Q: What chemical problem does this site on the IS66 family transposase from Lacrimispora pose for a nanobody?

A: Its helices mix lysines, arginines and glutamates with nonpolar patches, so a binder must cover greasy surface while accommodating the charges around it. Every structure and outcome here is computed, and none of these binders has been made or measured.

Q: Both chains are numbered sequentially, without an antibody scheme.

The target: MAKERSDDLKVAGCWSHARRRFAEIVKASEKNGPSTPGQKVAAEAVKRIAAIYHVDHMYEKSSDEERLDHRKNSVKPLVDAYFEWVKEYASKTGLDKSSKLAGALNYSLHQKQFLRVFLEDPEIPLDNNDAERSVR

The starting nanobody: QVQLVESGGGLVQAGGSLRLSCAASGYIDDIFLMGWYRQAPGKERELVAGIDLDRGFTYYADSVKGRFTISRDNAKNTVYLQMNSLKPEDTAVYYCAADVLTYDIEEYWGQGTQVTVSS

Backbone model:
Amino acid sequence: MAKERSDDLKVAGCWSHARRRFAEIVKASEKNGPSTPGQKVAAEAVKRIAAIYHVDHMYEKSSDEERLDHRKNSVKPLVDAYFEWVKEYASKTGLDKSSKLAGALNYSLHQKQFLRVFLEDPEIPLDNNDAERSVR
Amino acid sequence: QVQLVESGGGLVQAGGSLRLSCAASGYIDDIFLMGWYRQAPGKERELVAGIDLDRGFTYYADSVKGRFTISRDNAKNTVYLQMNSLKPEDTAVYYCAADVLTYDIEEYWGQGTQVTVSS
Repeated sequence: MAKERSDDLKVAGCWSHARRRFAEIVKASEKNGPSTPGQKVAAEAVKRIAAIYHVDHMYEKSSDEERLDHRKNSVKPLVDAYFEWVKEYASKTGLDKSSKLAGALNYSLHQKQFLRVFLEDPEIPLDNNDAERSVR
Repeated sequence: QVQLVESGGGLVQAGGSLRLSCAASGYIDDIFLMGWYRQAPGKERELVAGIDLDRGFTYYADSVKGRFTISRDNAKNTVYLQMNSLKPEDTAVYYCAADVLTYDIEEYWGQGTQVTVSS
């Protein structure tokens, strides 16, 4: 399973894709930031994903054993809380099911098993193309 | 925009303690993460400790866990790094950083404060 993962860059890209779905909604708010209820929900998702990135990347130079342990104890609770939050919001009766927001929420739910794979394999990076960490 | 000002750096003997402060000003309501990074001569900048301002959880690099504590002022405009049991390998410039979300995530940095631990 893990040995074939070098060809599964899509898993790391899936977190980038999951984030991008929400980030596009947030960017529609232009210079003043999120203003509509849907934009504010998308912003919350982006912030939750950013926290997952920060916590996971702190251990990226640790040994495989240490990295897996940190993923179990520190990253997994954030990932679980993210999916609980997404599931709860996606099930709200007032959500417009044809909206970009509904699509972004459902993308994460439909891809959940793939988005969680990195938690069990220390060699799978969360991603390598996190542009928000480039502050220069 | 956000401005970050660090203070509390200095020279200390091994085994000693220092407390760094990072005061945030400007449009601080949109800050959701803050952290401390350090860069020793010839080394890459590394994240040392961080705090989520919305939910309150903290996280630490293995090299400082148990010795360093990140915390915040209840007014939420100042973040601290308490550094205990300092070692010569903790010698570095320490930077405060803050993540802000508007229409994209932007990261702001302080000027850095030197910490030097003599043996």

Would you expect the substitution R55Y to destabilise the complex?

A: Yes, it is likely destabilised severely. The binder's Arg55, in CDR2, lies near the target's Arg48, so tyrosine should relieve a repulsion. Yet the variant has no reliable docking, and the contacts don't explain why.

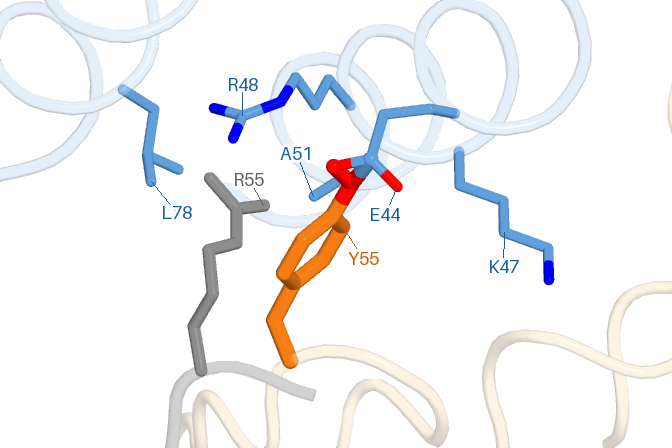
R55Y near target Glu44, Lys47 and Arg48, with the old side chain gray, the new one orange and target residues blue. The close-ups each come from a single predicted structure, whose polar contacts are dashed; the text counts only contacts that most of the models share.

Q: Is binding impaired by L33R+Y59R?

A: Yes, heavily, in the prediction. The binder's Leu33 in CDR1 rests on target His54, and its Tyr59 in CDR2 covers target His54, Val55 and Met58. With arginines there, no dependable pose emerges. Charge may suit this largely nonpolar patch poorly, though either substitution could be responsible.

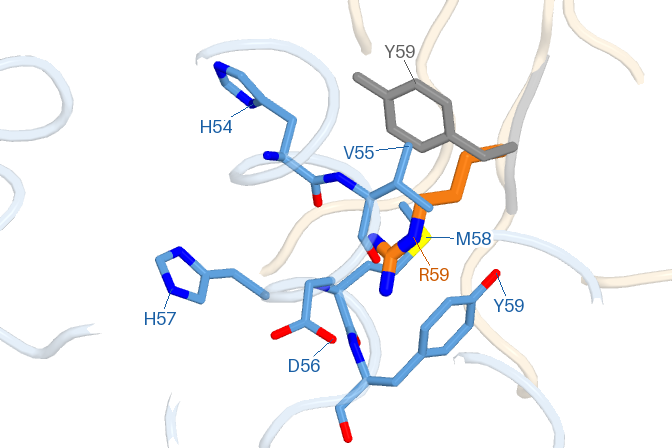
Y59R, laid onto the earlier pose, near target His54, Val55 and Met58.

Q: How would binding shift if the binder took on F32S?

A: It would likely weaken sharply. The binder's Phe32, in CDR1, lies against target Lys47 and Ala50, and with serine the placement becomes uncertain. The ring probably covers the alanine and the lysine's hydrocarbon stem, which a small polar group cannot do.

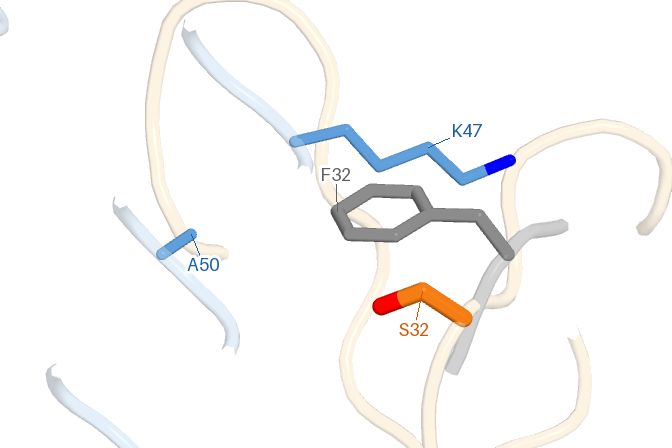
F32S beside target Lys47 and Ala50.

Q: Would R55G+F57L destabilise the complex?

A: Yes, the predicted loss is large, leaving no trustworthy pose. In CDR2, glycine removes the charge near target Arg48, while leucine replaces the ring touching target Leu78. Glycine might loosen the loop, but the two effects cannot be separated.

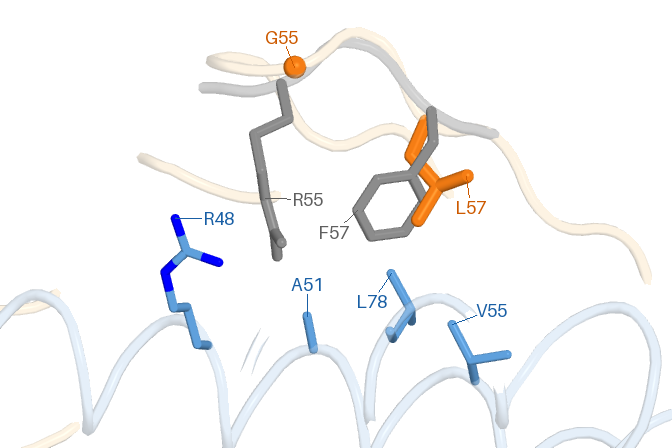
R55G+F57L, laid onto the earlier pose, near target Arg48 and Leu78.

Q: Is binding impaired by L33M+I105E?

A: Yes, it is predicted to suffer badly, and the docking is unresolved. The binder's Leu33 contacts target His54, and its Ile105 in CDR3 contacts target Val46. Methionine stays nonpolar, so a carboxylate facing valine is the likelier culprit, though that is an inference.

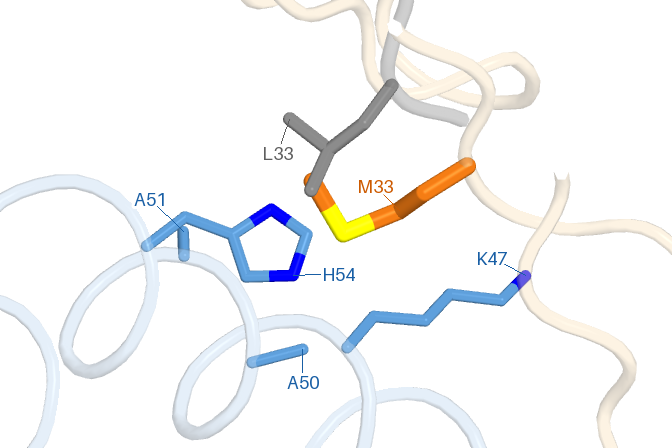
L33M near target Ala50, Ala51 and His54.

Q: How would binding shift with E107R?

A: It would probably strengthen, and this variant becomes the running best. The binder's Glu107, in CDR3, rests against target Val135, whereas arginine forms a salt bridge with target Glu132. Elsewhere, binder Tyr59 gains a hydrogen bond to target His54 as binder Asp99 loses one. Either the new pairing or simply removing the acid could help.

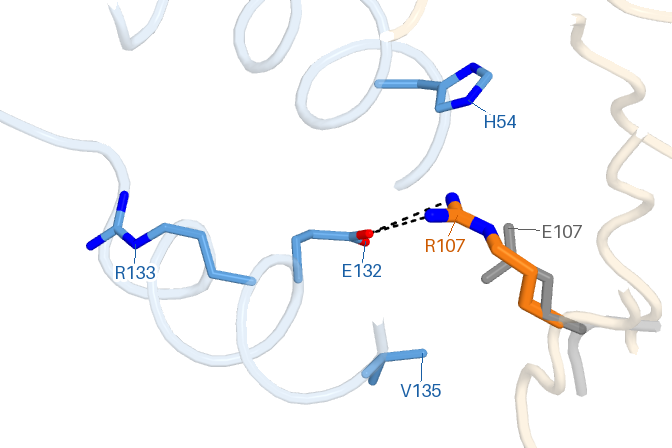
E107R near target Glu132 and Val135.

Q: Would you expect D30S+I105V to destabilise that complex?

A: No, it is likely stabilised, and both substitutions join the running best. Binder position 30, in CDR1, has no lasting target contact with either residue. Ile105 presses on target Val46, while the smaller valine only grazes target Arg19, Val46 and Arg136. The binder's Asp62 also trades target His70 for hydrogen bonds to the target's Tyr59. The binder may settle differently, but neither substitution can be credited alone.

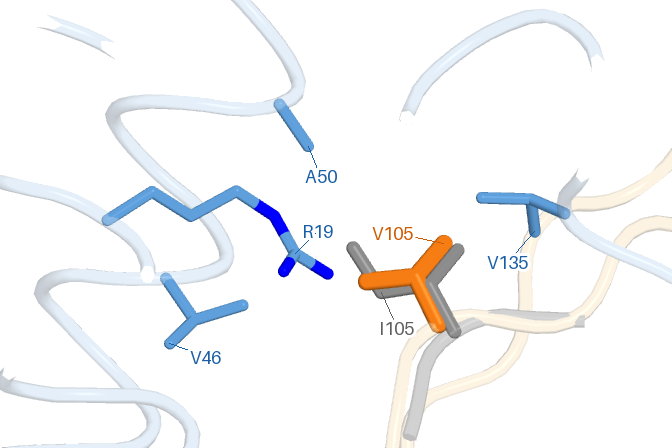
I105V near target Arg19, Val46 and Ala50.

Q: Is binding impaired by F32D?

A: Yes, drastically, by prediction. Aspartate might in principle pair with target Lys47, but it gives up the ring's cover of Lys47 and Ala50, and no convincing pose remains. As with serine, lost nonpolar bulk is the probable cause.

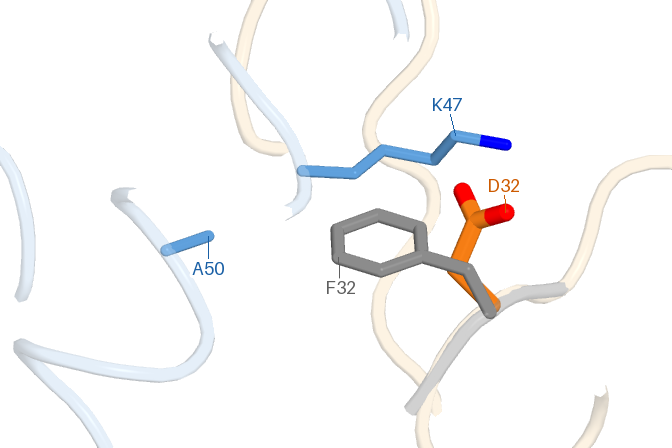
F32D, laid onto the earlier pose, beside target Lys47 and Ala50.

Q: How would binding shift if the binder took on G50L+L101M+T102M?

A: It would probably strengthen, making this the running best. In CDR2, Gly50 has no stable contact, while leucine brushes target His54, Val55 and Met58. In CDR3, Met101 keeps leucine's contacts with target Ala43 and Lys47 and adds Val26 and Val46. Met102 settles against target Asn32, where threonine only skims the nearby surface. Binder Asp99 regains its hydrogen bond to target His54, while binder Phe57 leaves target Leu78. Fuller nonpolar coverage plausibly helps, with the credit belonging to the set.

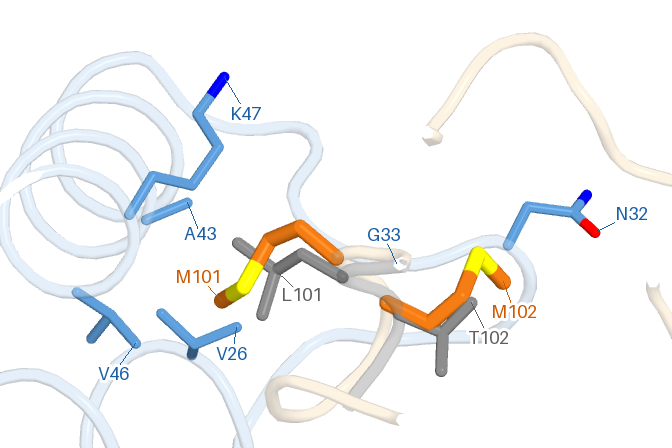
L101M+T102M near target Val26, Asn32, Ala43, Val46 and Lys47.

Q: Would R107S destabilise the complex?

A: No, stability likely stays about the same, and the running best keeps arginine. In this design the binder's Arg107 hydrogen-bonds to target His54, while serine makes no persistent contact. That bond seems dispensable, which suggests the earlier gain may owe more to losing glutamate than to gaining arginine.

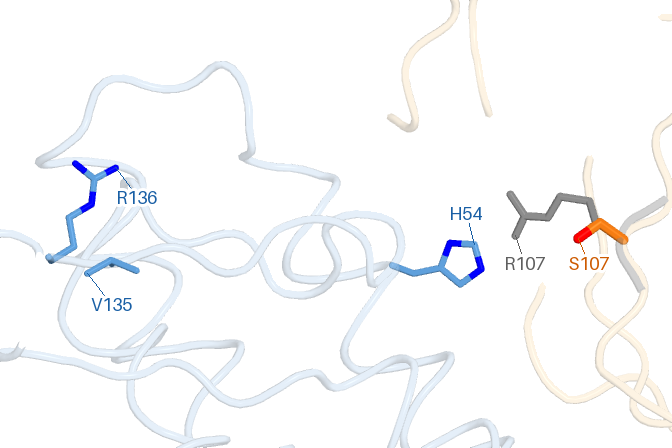
R107S near target His54, Val135 and Arg136.

Q: Is binding impaired by F32Y+D99T?

A: Yes, the computed loss is severe, with no reliable placement. Tyrosine adds a hydroxyl to the ring on target Lys47 and Ala50, and threonine replaces the CDR3 aspartate that hydrogen-bonds to target His54. Either could be costly, so tyrosine's own effect stays unknown.

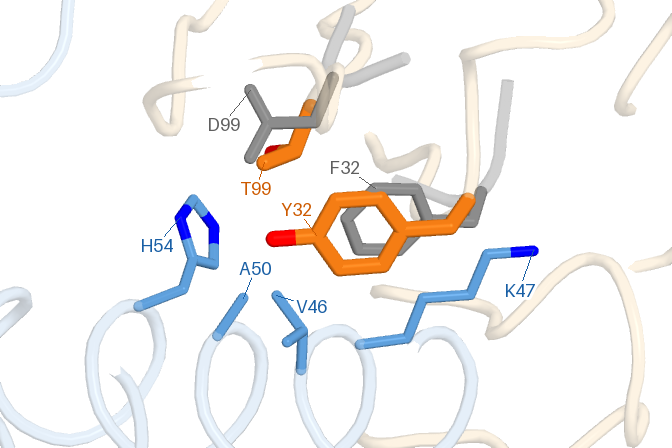
F32Y+D99T near target Lys47, Ala50 and His54.

Q: How would binding shift with V105W?

A: It would likely weaken a great deal. The binder's Val105 lightly touches target Arg19, Val46 and Ala50, while tryptophan lies against Val46, Ala50, His54 and Ala131. Despite that added contact, the binder's framework residues Tyr60 and Asp62 lose hydrogen bonds to target Tyr59 and His70. The bulky ring may push the binder out of position.

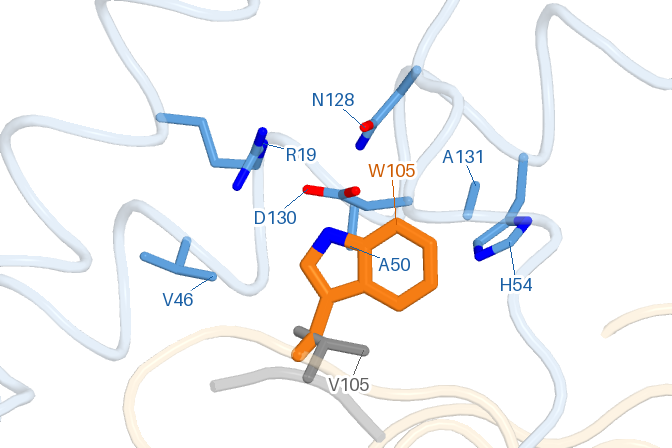
V105W near target Val46, Ala50, His54 and Ala131.

Q: Would you expect L33T+D99N+V105Q to destabilise the complex?

A: Yes, it is likely destabilised greatly, and no credible pose forms. Threonine shortens the leucine on target Ala51 and His54, asparagine neutralises the aspartate bonded to His54, and glutamine puts a polar group near target Val46. Nonpolar packing may suffer, but no single cause is isolated.

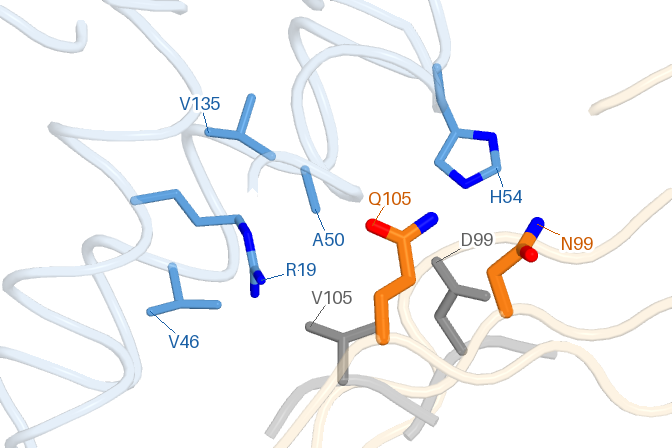
D99N+V105Q near target Val46, Ala50 and His54.

Q: Is binding impaired by L33I+L50G+D104E?

A: Yes, it is predicted to be plainly impaired. Ile33 keeps leucine's contacts with target Ala51 and His54, while Gly50 gives up the light touch on target His54, Val55 and Met58. In CDR3, Asp104 forms a salt bridge with target Arg19 and leans on Lys27, whereas glutamate bridges to Lys27 instead. Binder Met102 also loses target Asn32. Thinner packing or the switched salt bridge could account for the loss.

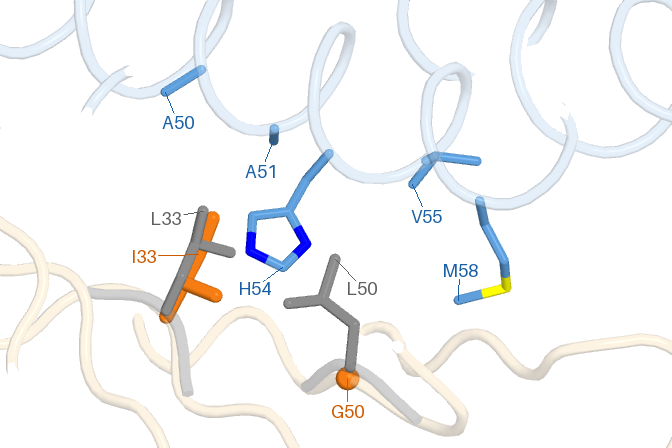
L33I+L50G near target Ala51, His54, Val55 and Met58.

Q: How would binding shift if the binder took on Y59A+M101T?

A: It would likely weaken substantially. The binder's Tyr59 spans target Val55, Met58 and Ser74, but alanine reaches only Met58. Thr101 merely skims the patch around target Val26, Ala43 and Lys47 that methionine covers. Both substitutions shrink the packing, and binder Phe57's new contacts with target Ala51 and Leu78 apparently cannot compensate.

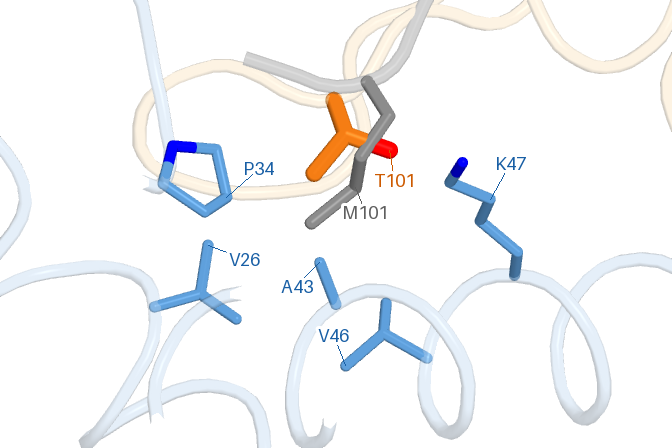
M101T near target Val26, Ala43, Val46 and Lys47.

Q: Would Y103F destabilise the complex?

A: No, stability is likely about unchanged, and the running best retains tyrosine. The binder's Tyr103, in CDR3, rests on target Ser29 and Gly33 and hydrogen-bonds to the backbone of Asn32. Phenylalanine loses that bond but lies along target Ser29, Glu30, Lys31 and Gly33. A ring against this loop seems sufficient.

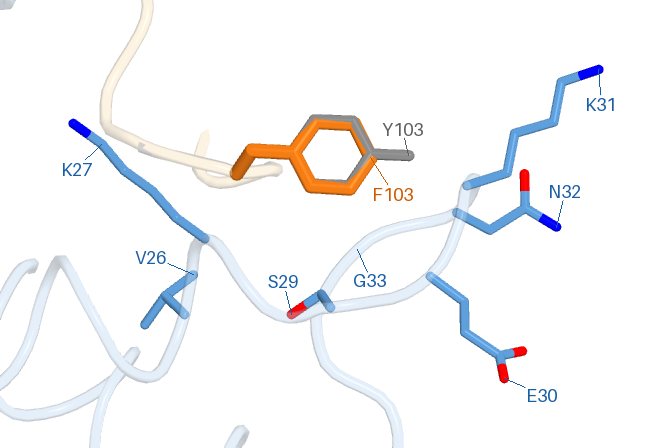
Y103F beside the target loop from Ser29 to Gly33.

Q: Is binding impaired by D54L+D99E?

A: Yes, strongly, according to the prediction, which finds no settled pose. The binder's Asp54, in CDR2, forms a salt bridge with target Lys47 despite lying near target Glu44. Leucine removes both attraction and repulsion, while Glu99 lengthens the side chain bonded to target His54. The lost bridge or the altered reach could each matter.

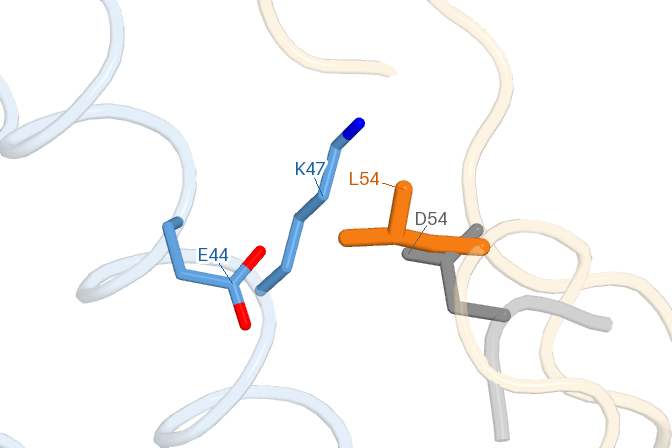
D54L beside target Glu44 and Lys47.

Q: Which design comes out best overall?

A: The one carrying D30S+G50L+L101M+T102M+I105V+E107R. It is predicted to bind far better than the start, with a confidently modelled interface.

Its sequence: QVQLVESGGGLVQAGGSLRLSCAASGYIDSIFLMGWYRQAPGKERELVALIDLDRGFTYYADSVKGRFTISRDNAKNTVYLQMNSLKPEDTAVYYCAADVMMYDVERYWGQGTQVTVSS

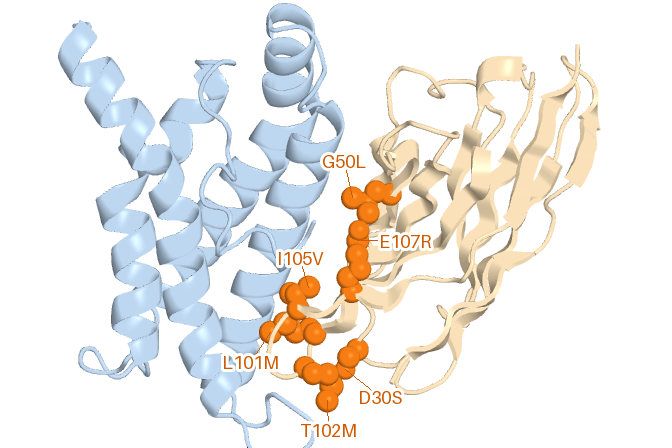
The final complex, with the target pale blue, the binder pale orange and side chains that differ from the start as orange spheres.

Q: What does this target want from a binder?

A: The predictions favor nonpolar cover along its helices. The clearest case is binder Phe32 on target Lys47 and Ala50, where serine and aspartate both fare badly. The best design also sets Leu33 on target Ala51 and His54, Tyr59 on target Val55 and Met58, and Met101 among target Val26, Ala43, Val46 and Lys47, although the evidence for these comes from combined substitutions. Binder position 105 appears to suit a modest nonpolar side chain, and 103 accepts either tyrosine or phenylalanine.

Around that packing, the predictions favor keeping binder Asp54, Asp99 and Asp104, facing target Lys47, His54 and Arg19 respectively, again on combined evidence. Binder position 107 accepts arginine or serine, and arginine is preferred to glutamate. They argue against tryptophan at 105, against shrinking or charging the main packing residues, and against replacing binder Arg55 merely because it sits near a like charge.